The target is an HMA domain-containing protein from Pseudomonadota, possibly a single domain of it: MQTYKIDNMTCGHCAGAVQKAILSVDPQATIKVDLGNREVSVETVAGAGPIADALRAAGYESRAL

The starting antibody Fv, numbered sequentially along each chain (H: marks heavy, L: light, and target residues have no prefix): VH: EVQLVQSGGGLVKPGGSLRLSCAASGITLSDYEMSWVRQAPGKGLEWVSVIATDGSTFYADSVKGRFTISRDNSKNTLYLQMNSLRAEDTAVYYCARAIYDNDKGYWFDYWGQGTLVTVSS VL: DIQMTQSPSSLSASVGDRVTITCRASQSIGYWLNWYQQKPGKAPKLLIYAADNLQSGVPSRFSGSGSETEFTLTISSLHPDDFATYYCQQGGGGSPDTFGQGTKVEIK

Computed backbone of the complex, before any changes:
Amino acid sequence: MQTYKIDNMTCGHCAGAVQKAILSVDPQATIKVDLGNREVSVETVAGAGPIADALRAAGYESRAL
Amino acid sequence: EVQLVQSGGGLVKPGGSLRLSCAASGITLSDYEMSWVRQAPGKGLEWVSVIATDGSTFYADSVKGRFTISRDNSKNTLYLQMNSLRAEDTAVYYCARAIYDNDKGYWFDYWGQGTLVTVSS
Amino acid sequence: DIQMTQSPSSLSASVGDRVTITCRASQSIGYWLNWYQQKPGKAPKLLIYAADNLQSGVPSRFSGSGSETEFTLTISSLHPDDFATYYCQQGGGGSPDTFGQGTKVEIK
Repeated sequence: MQTYKIDNMTCGHCAGAVQKAILSVDPQATIKVDLGNREVSVETVAGAGPIADALRAAGYESRAL
Repeated sequence: EVQLVQSGGGLVKPGGSLRLSCAASGITLSDYEMSWVRQAPGKGLEWVSVIATDGSTFYADSVKGRFTISRDNSKNTLYLQMNSLRAEDTAVYYCARAIYDNDKGYWFDYWGQGTLVTVSS
Repeated sequence: DIQMTQSPSSLSASVGDRVTITCRASQSIGYWLNWYQQKPGKAPKLLIYAADNLQSGVPSRFSGSGSETEFTLTISSLHPDDFATYYCQQGGGGSPDTFGQGTKVEIK
């Protein structure tokens, strides 16, 4: 499970957009959001690169932790 | 009892401005994400804007740059400032409280009564 | 963006009938599908959140089911108060929030 820090994921609306972006890469991904820490943890067969690219395309810069 | 009471609608010409108000009782607005959702006559529902608990704001592309969501915590009131209004902005506008849960998602559990905005020459 | 398609667009039913409304998402949204009821001239009212969770104060004749791309709202025995338009809404798989086009339930 890979965790990403997303500094502009500040609300439930944002968390929804983040999840949508991840599912567009891997519809089978398991996603856990920690809104308080601005983090998302992803269990996926996709690489971290494609996940980060989809998040960036949705407006959510990320860094792998 | 939670109530969201709206005001401020009306008829306005294209290019004009209006400010909608949504006064809350039974909750403190700053503890919740608050949204505006609109419904064009005979049409479905369309999300417009949200203000987060930390004051961050987000907008649908169709209104970005023209509409501004805000709140006044001392009056427990949510606002939508609408500028450069167009005919396609004609709708009933609802304010709504949003709830987010990590496991269950995001939904609107309380709604104001709606305010009609008509943009017409 | 995720497209939400409801079927049917409208239906006629009698008091006591079992009514079923379907909502389909253009891609998987997990369980994150909400249902609202709207009567003419009134605001929407939340019925069901996260596919099958009944909102407090909503009668138990309403139920929801489904996951991923296909979801169902069921009214087990229609009451006069249930003649309204029903909307689904995806509530977690993306932004902006996307509503279905609505299903109008009319008296037969």

Every structure and binding effect here is a computer prediction, not a measurement.

H:Y100, in CDR-H3, rests against G12, A15 and L35. Does H:Y100K weaken binding? Yes, the prediction is far worse, and no reliable pose emerges. A flexible, charged lysine probably cannot replace a broad ring on this nonpolar patch.

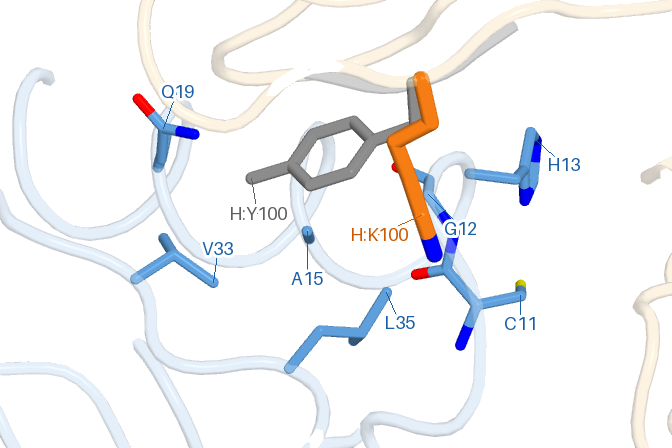
H:Y100K laid onto the earlier pose near G12, A15 and L35, with the old side chain gray, the new one orange and target residues blue. Each close-up shows one of several predicted models, with close polar atoms joined by dashes; some don't hold up in repeat predictions, and the text doesn't count them.

L:G93, in CDR-L3, only grazes G16. Is L:G93R at least as good as the baseline? Yes, it is predicted to roughly match it. Arginine reaches L23, but that contact may only repay the cost of ordering a long side chain. The baseline keeps glycine.

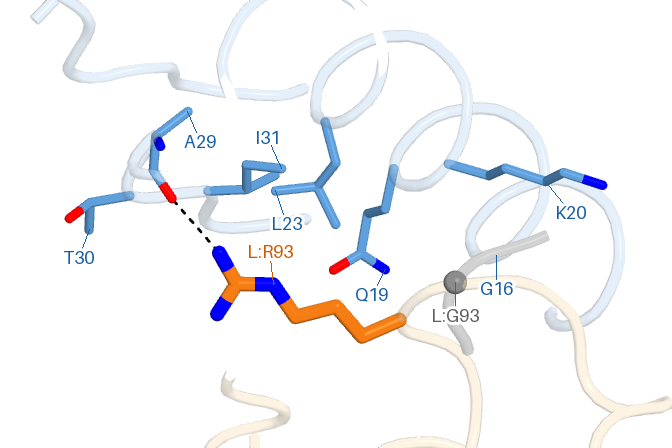
L:G93R near G16, K20 and L23.

H:S56, in CDR-H2, has no lasting contact with the target. Is H:S56R a better binder, a worse one or equivalent? Better, by prediction. Arginine hydrogen-bonds to the backbone of N8, apparently spanning a gap too wide for serine. This variant becomes the baseline.

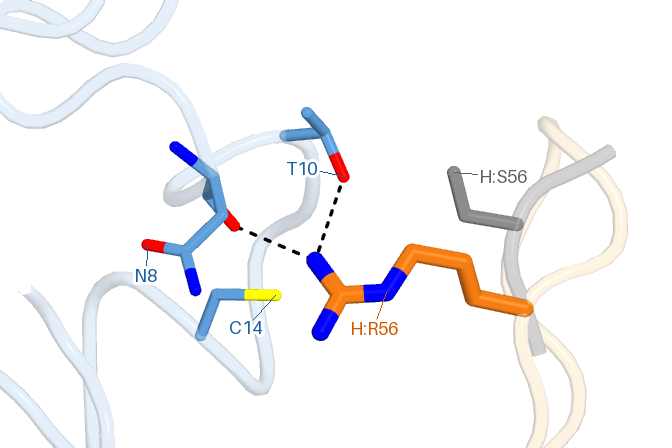
H:S56R near N8, T10 and C14.

H:A52, also in CDR-H2, sits against C11. What does H:A52I do to affinity? It lowers the computed affinity. Isoleucine still meets C11, but H:F58 loses C11 and C14, and H:Y106 loses H13. The branched side chain seems to wedge its neighbours away.

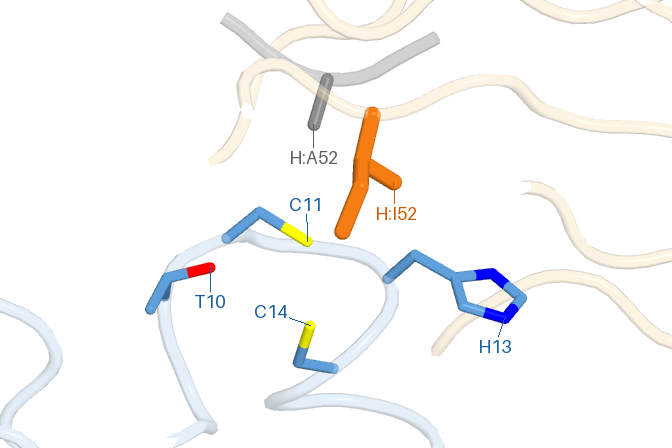
H:A52I near C11, H13 and C14.

H:N102, in CDR-H3, touches V33 and hydrogen-bonds to the backbones of V33 and L35. Does H:N102D weaken binding? No, it is predicted to strengthen it, and the mutation is kept. Aspartate retains the V33 contact and the L35 bond, but loses the V33 bond and sits near the like charge of D34. It may accept the L35 bond more strongly, though the contacts do not really explain the gain.

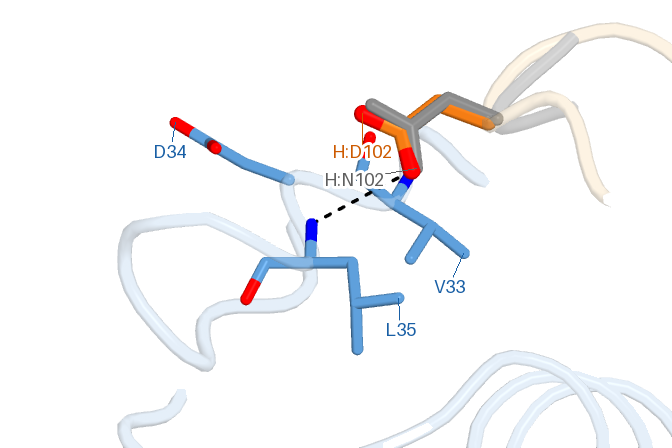
H:N102D beside V33, D34 and L35.

H:L29, in CDR-H1, has no stable target contact, while H:D102 engages V33 and L35. Does H:L29F/H:D102I reach the baseline's level? No, it falls far short in the model and finds no convincing pose. Isoleucine's side chain cannot bond to L35, a plausible cause, but phenylalanine could also disturb CDR-H1.

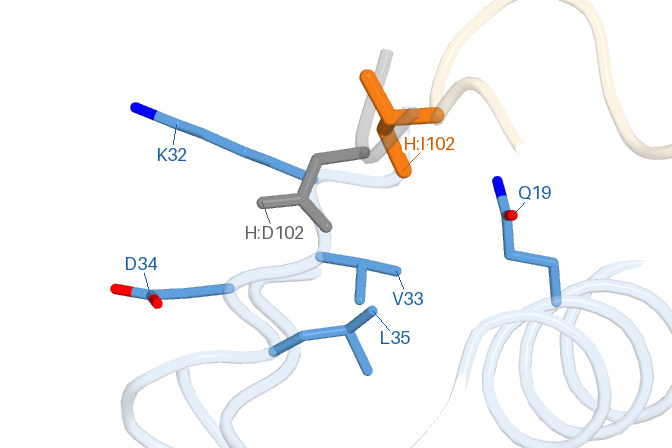
H:D102I near V33, D34 and L35.

H:F58, in CDR-H2, covers C11, H13 and C14. Is H:F58M better, worse or equivalent? It is a worse binder in the prediction. Methionine keeps only H13. H:R56 picks up C14 but loses a hydrogen bond to T10, and H:E33 no longer leans on G12. A flat ring probably spans this patch better than a flexible chain.

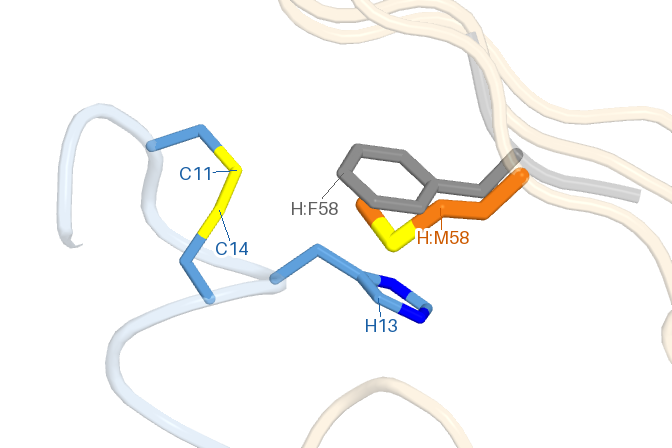
H:F58M near C11, H13 and C14.

With H:A52 nestled against C11, how does H:A52F affect affinity? Predicted affinity drops sharply, and the complex has no dependable pose. Together with the isoleucine result, this suggests there is room only for a small residue.

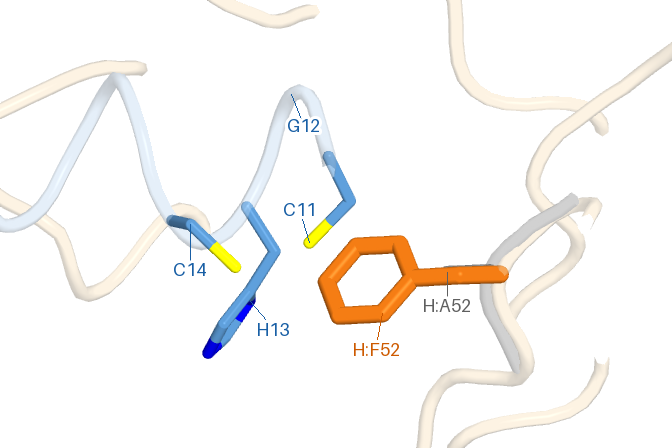
H:A52F laid onto the earlier pose near C11, G12, H13 and C14.

H:D102 lies between V33 and D34 and bonds to the L35 backbone. Does H:D102L weaken binding? Yes, severely in the model, leaving no trustworthy pose. This mutation acts alone, so it suggests that a polar partner for the backbone matters more than removing the charge beside D34.

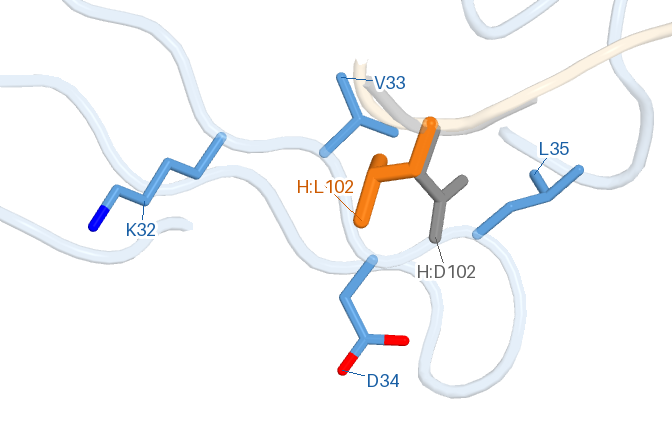
H:D102L laid onto the earlier pose near V33, D34 and L35.

H:R56 hydrogen-bonds to T10 and the N8 backbone, and H:F58 covers C11, H13 and C14. Can H:R56S/H:F58Q equal the baseline? No, it is computed to be far worse. Serine reaches T10 but not N8, and glutamine retains only H13. H:D54 also loses its bond to T10, and H:E33 its close fit against G12. Both mutations probably contribute, since serine trailed arginine earlier and methionine trailed phenylalanine.

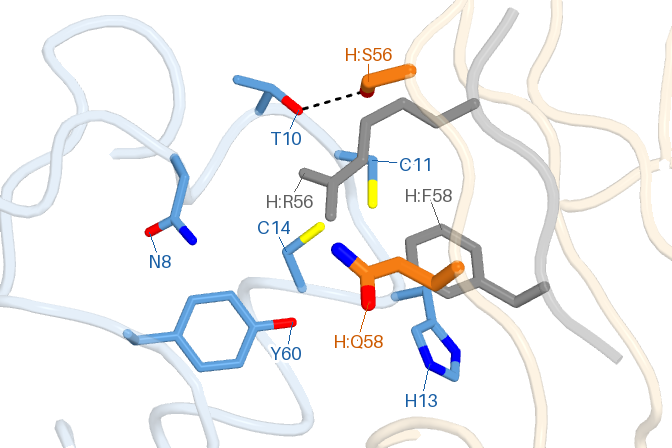
H:R56S/H:F58Q near N8, T10, C11, H13 and C14.

L:I29, in CDR-L1, brushes Q19 and L23. Is L:I29A an improvement, a setback or equivalent? The prediction is about equivalent. Alanine still skims L23, so the larger side chain seems to add little in this pose. The baseline retains isoleucine.

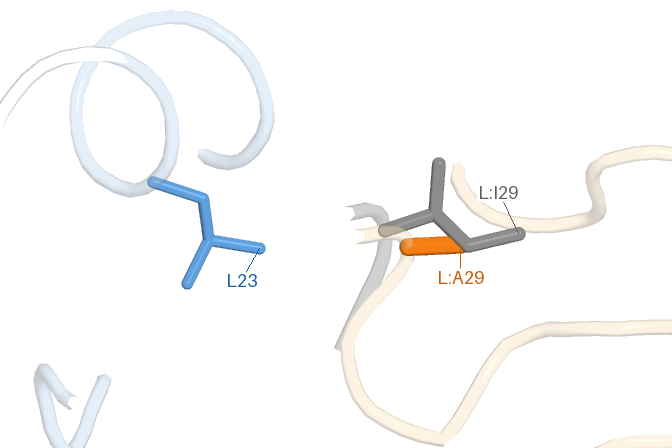
L:I29A near L23.

L:P96, in CDR-L3, makes no persistent target contact. What happens to affinity with L:P96Y? It is predicted to rise, giving a new baseline. Tyrosine also stays off the target, but L:Q90 now meets K20, and the L:G91 and L:G92 backbones hydrogen-bond to K20 in place of L:G93. Replacing the rigid proline probably lets the loop settle around that lysine.

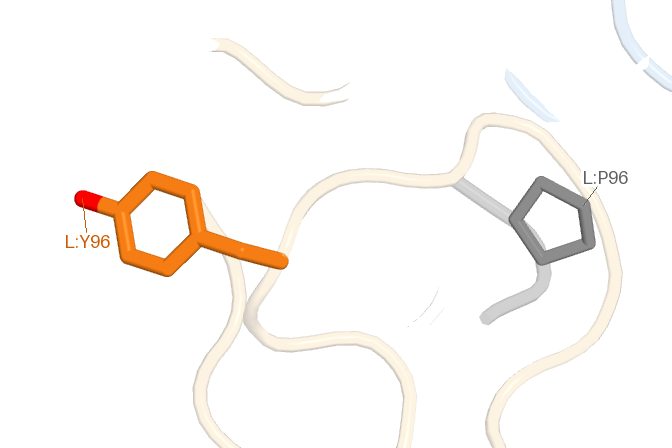
L:P96Y, with the old binder laid onto the new pose and no target residue close enough to draw.

H:R56 bonds to N8 and T10, and L:S28, in CDR-L1, touches P27. Does H:R56K/L:S28T weaken binding? Yes, the model says it does. Both new residues keep those contacts, yet H:Y106 loses H13, L:I2 loses K20 and L:Q27 loses S24. The fit may shift slightly across both chains, but neither mutation can be singled out.

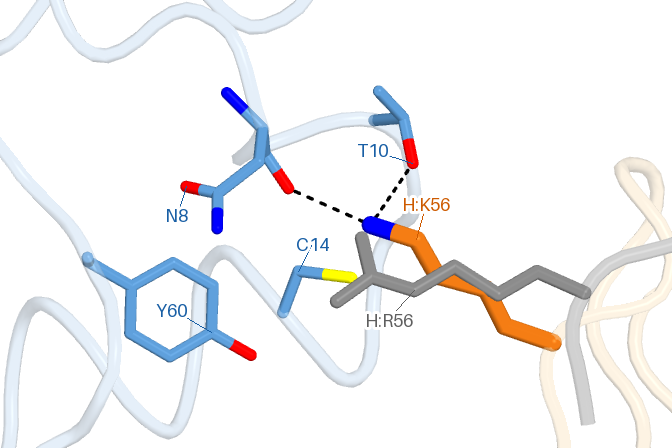
H:R56K near N8, T10 and C14.

H:D102 contacts V33, D34 and L35, while L:I29 now rests on K20 and bonds to Q19 through its backbone. Does H:D102G/L:I29A hold up to the baseline? No, it is predicted to fall well below. Glycine loses steady contact, alanine only grazes Q19 and L23, and L:Q90, L:G91 and L:G92 release K20. Losing aspartate is a likely cause, but L:I29A was harmless only before L:I29 gained these contacts.

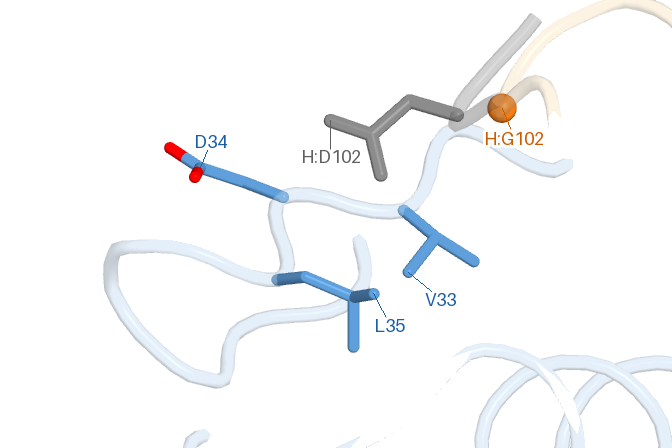
H:D102G near V33, D34 and L35.

L:Q90, in CDR-L3, lies against K20. Would L:Q90H bind better, worse or about the same? Worse, as computed. Histidine makes no lasting contact, and L:I2, L:Q27 and L:I29 lose K20, S24 and Q19 respectively, although L:D1 gains a salt bridge to K20. The ring probably unsettles the light chain's fit along this helix.

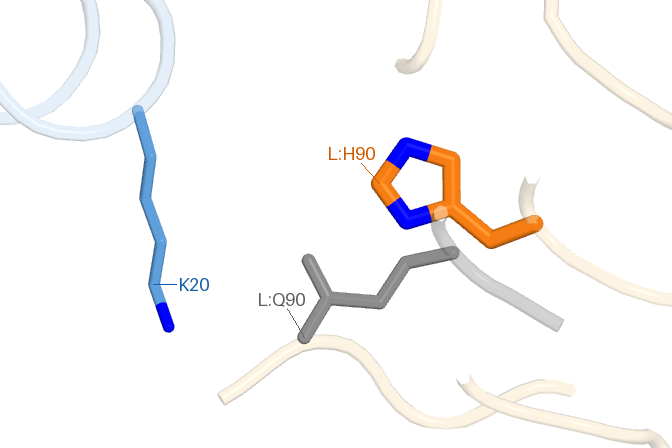
L:Q90H near K20.

H:R56 reaches the N8 backbone and T10. What does H:R56Y do to affinity? It lowers the modelled affinity greatly. Tyrosine holds neither residue, perhaps being too rigid to aim its hydroxyl at them. Further away, L:I2, L:Q27 and L:S28 lose K20, S24 and P27, and a salt bridge from L:D1 to K20 again fails to compensate.

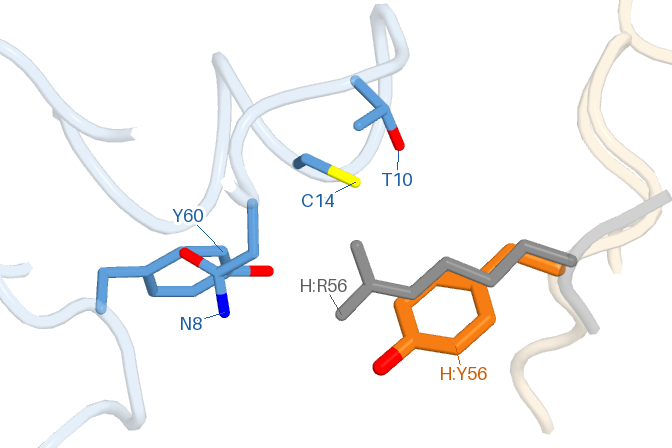
H:R56Y near N8, T10 and C14.

Neither H:F108, in CDR-H3, nor L:A51, in CDR-L2, steadily touches the target. Does H:F108L/L:A51I weaken binding? No, predicted binding improves, and both mutations join the baseline. The new residues also stay off the target, so contacts do not explain the gain. Either or both might adjust how the binding loops are supported.

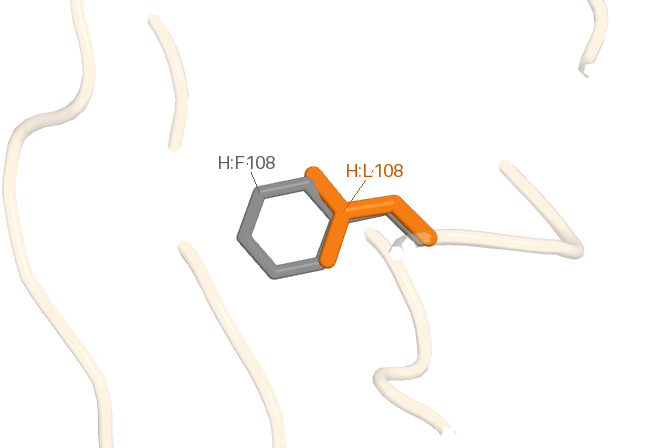
H:F108L, with no target residue close enough to draw.

L:G91, in CDR-L3, hydrogen-bonds to K20 through its backbone. Is L:G91W at least a match for the baseline? No, it is expected to bind far worse. Tryptophan presses against A15 and G16, but the K20 bond disappears, as does the bond from L:Q27 to the K20 backbone. Its bulk probably displaces the loop from the lysine.

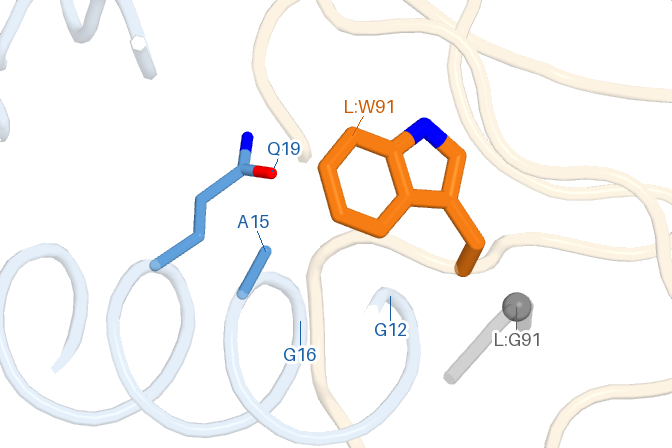
L:G91W near A15, G16 and Q19.

The best design carries H:S56R/H:N102D/H:F108L/L:A51I/L:P96Y. It has a confidently modelled interface and is predicted to bind far better than the start.

Its sequence: VH: EVQLVQSGGGLVKPGGSLRLSCAASGITLSDYEMSWVRQAPGKGLEWVSVIATDGRTFYADSVKGRFTISRDNSKNTLYLQMNSLRAEDTAVYYCARAIYDDDKGYWLDYWGQGTLVTVSS VL: DIQMTQSPSSLSASVGDRVTITCRASQSIGYWLNWYQQKPGKAPKLLIYAIDNLQSGVPSRFSGSGSETEFTLTISSLHPDDFATYYCQQGGGGSYDTFGQGTKVEIK

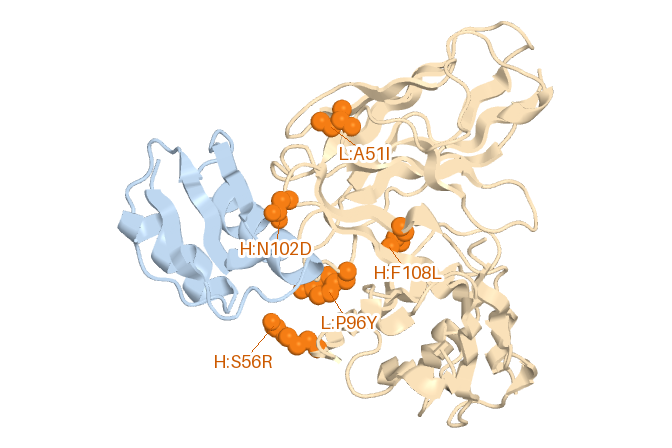
The whole final complex, with the target pale blue, the binder pale orange and side chains that differ from the start as orange spheres.

The predictions favor a close fit over C11 to A15, with aromatic rings at H:58 and H:100 and a small residue at H:52. H:E33, H:W47, H:V50 and H:Y106 complete that surface, though they are untested. On either side, the target's backbone offers polar anchors: arginine at H:56 reaches N8 as well as T10, and a short hydrogen-bonding residue at H:102, preferably aspartate despite D34, holds L35.

In the light chain, the predictions favor cradling K20 with glutamine at L:90 and glycine at L:91, helped indirectly by tyrosine at L:96, while CDR-L1 runs along the helix from A15 to S24. Positions away from the target also deserve attention, as H:F108L/L:A51I suggests. The changes they disfavor are bulk at H:52 or L:91, lysine at H:100, tyrosine at H:56, histidine at L:90, loss of the ring at H:58 and nonpolar side chains at H:102.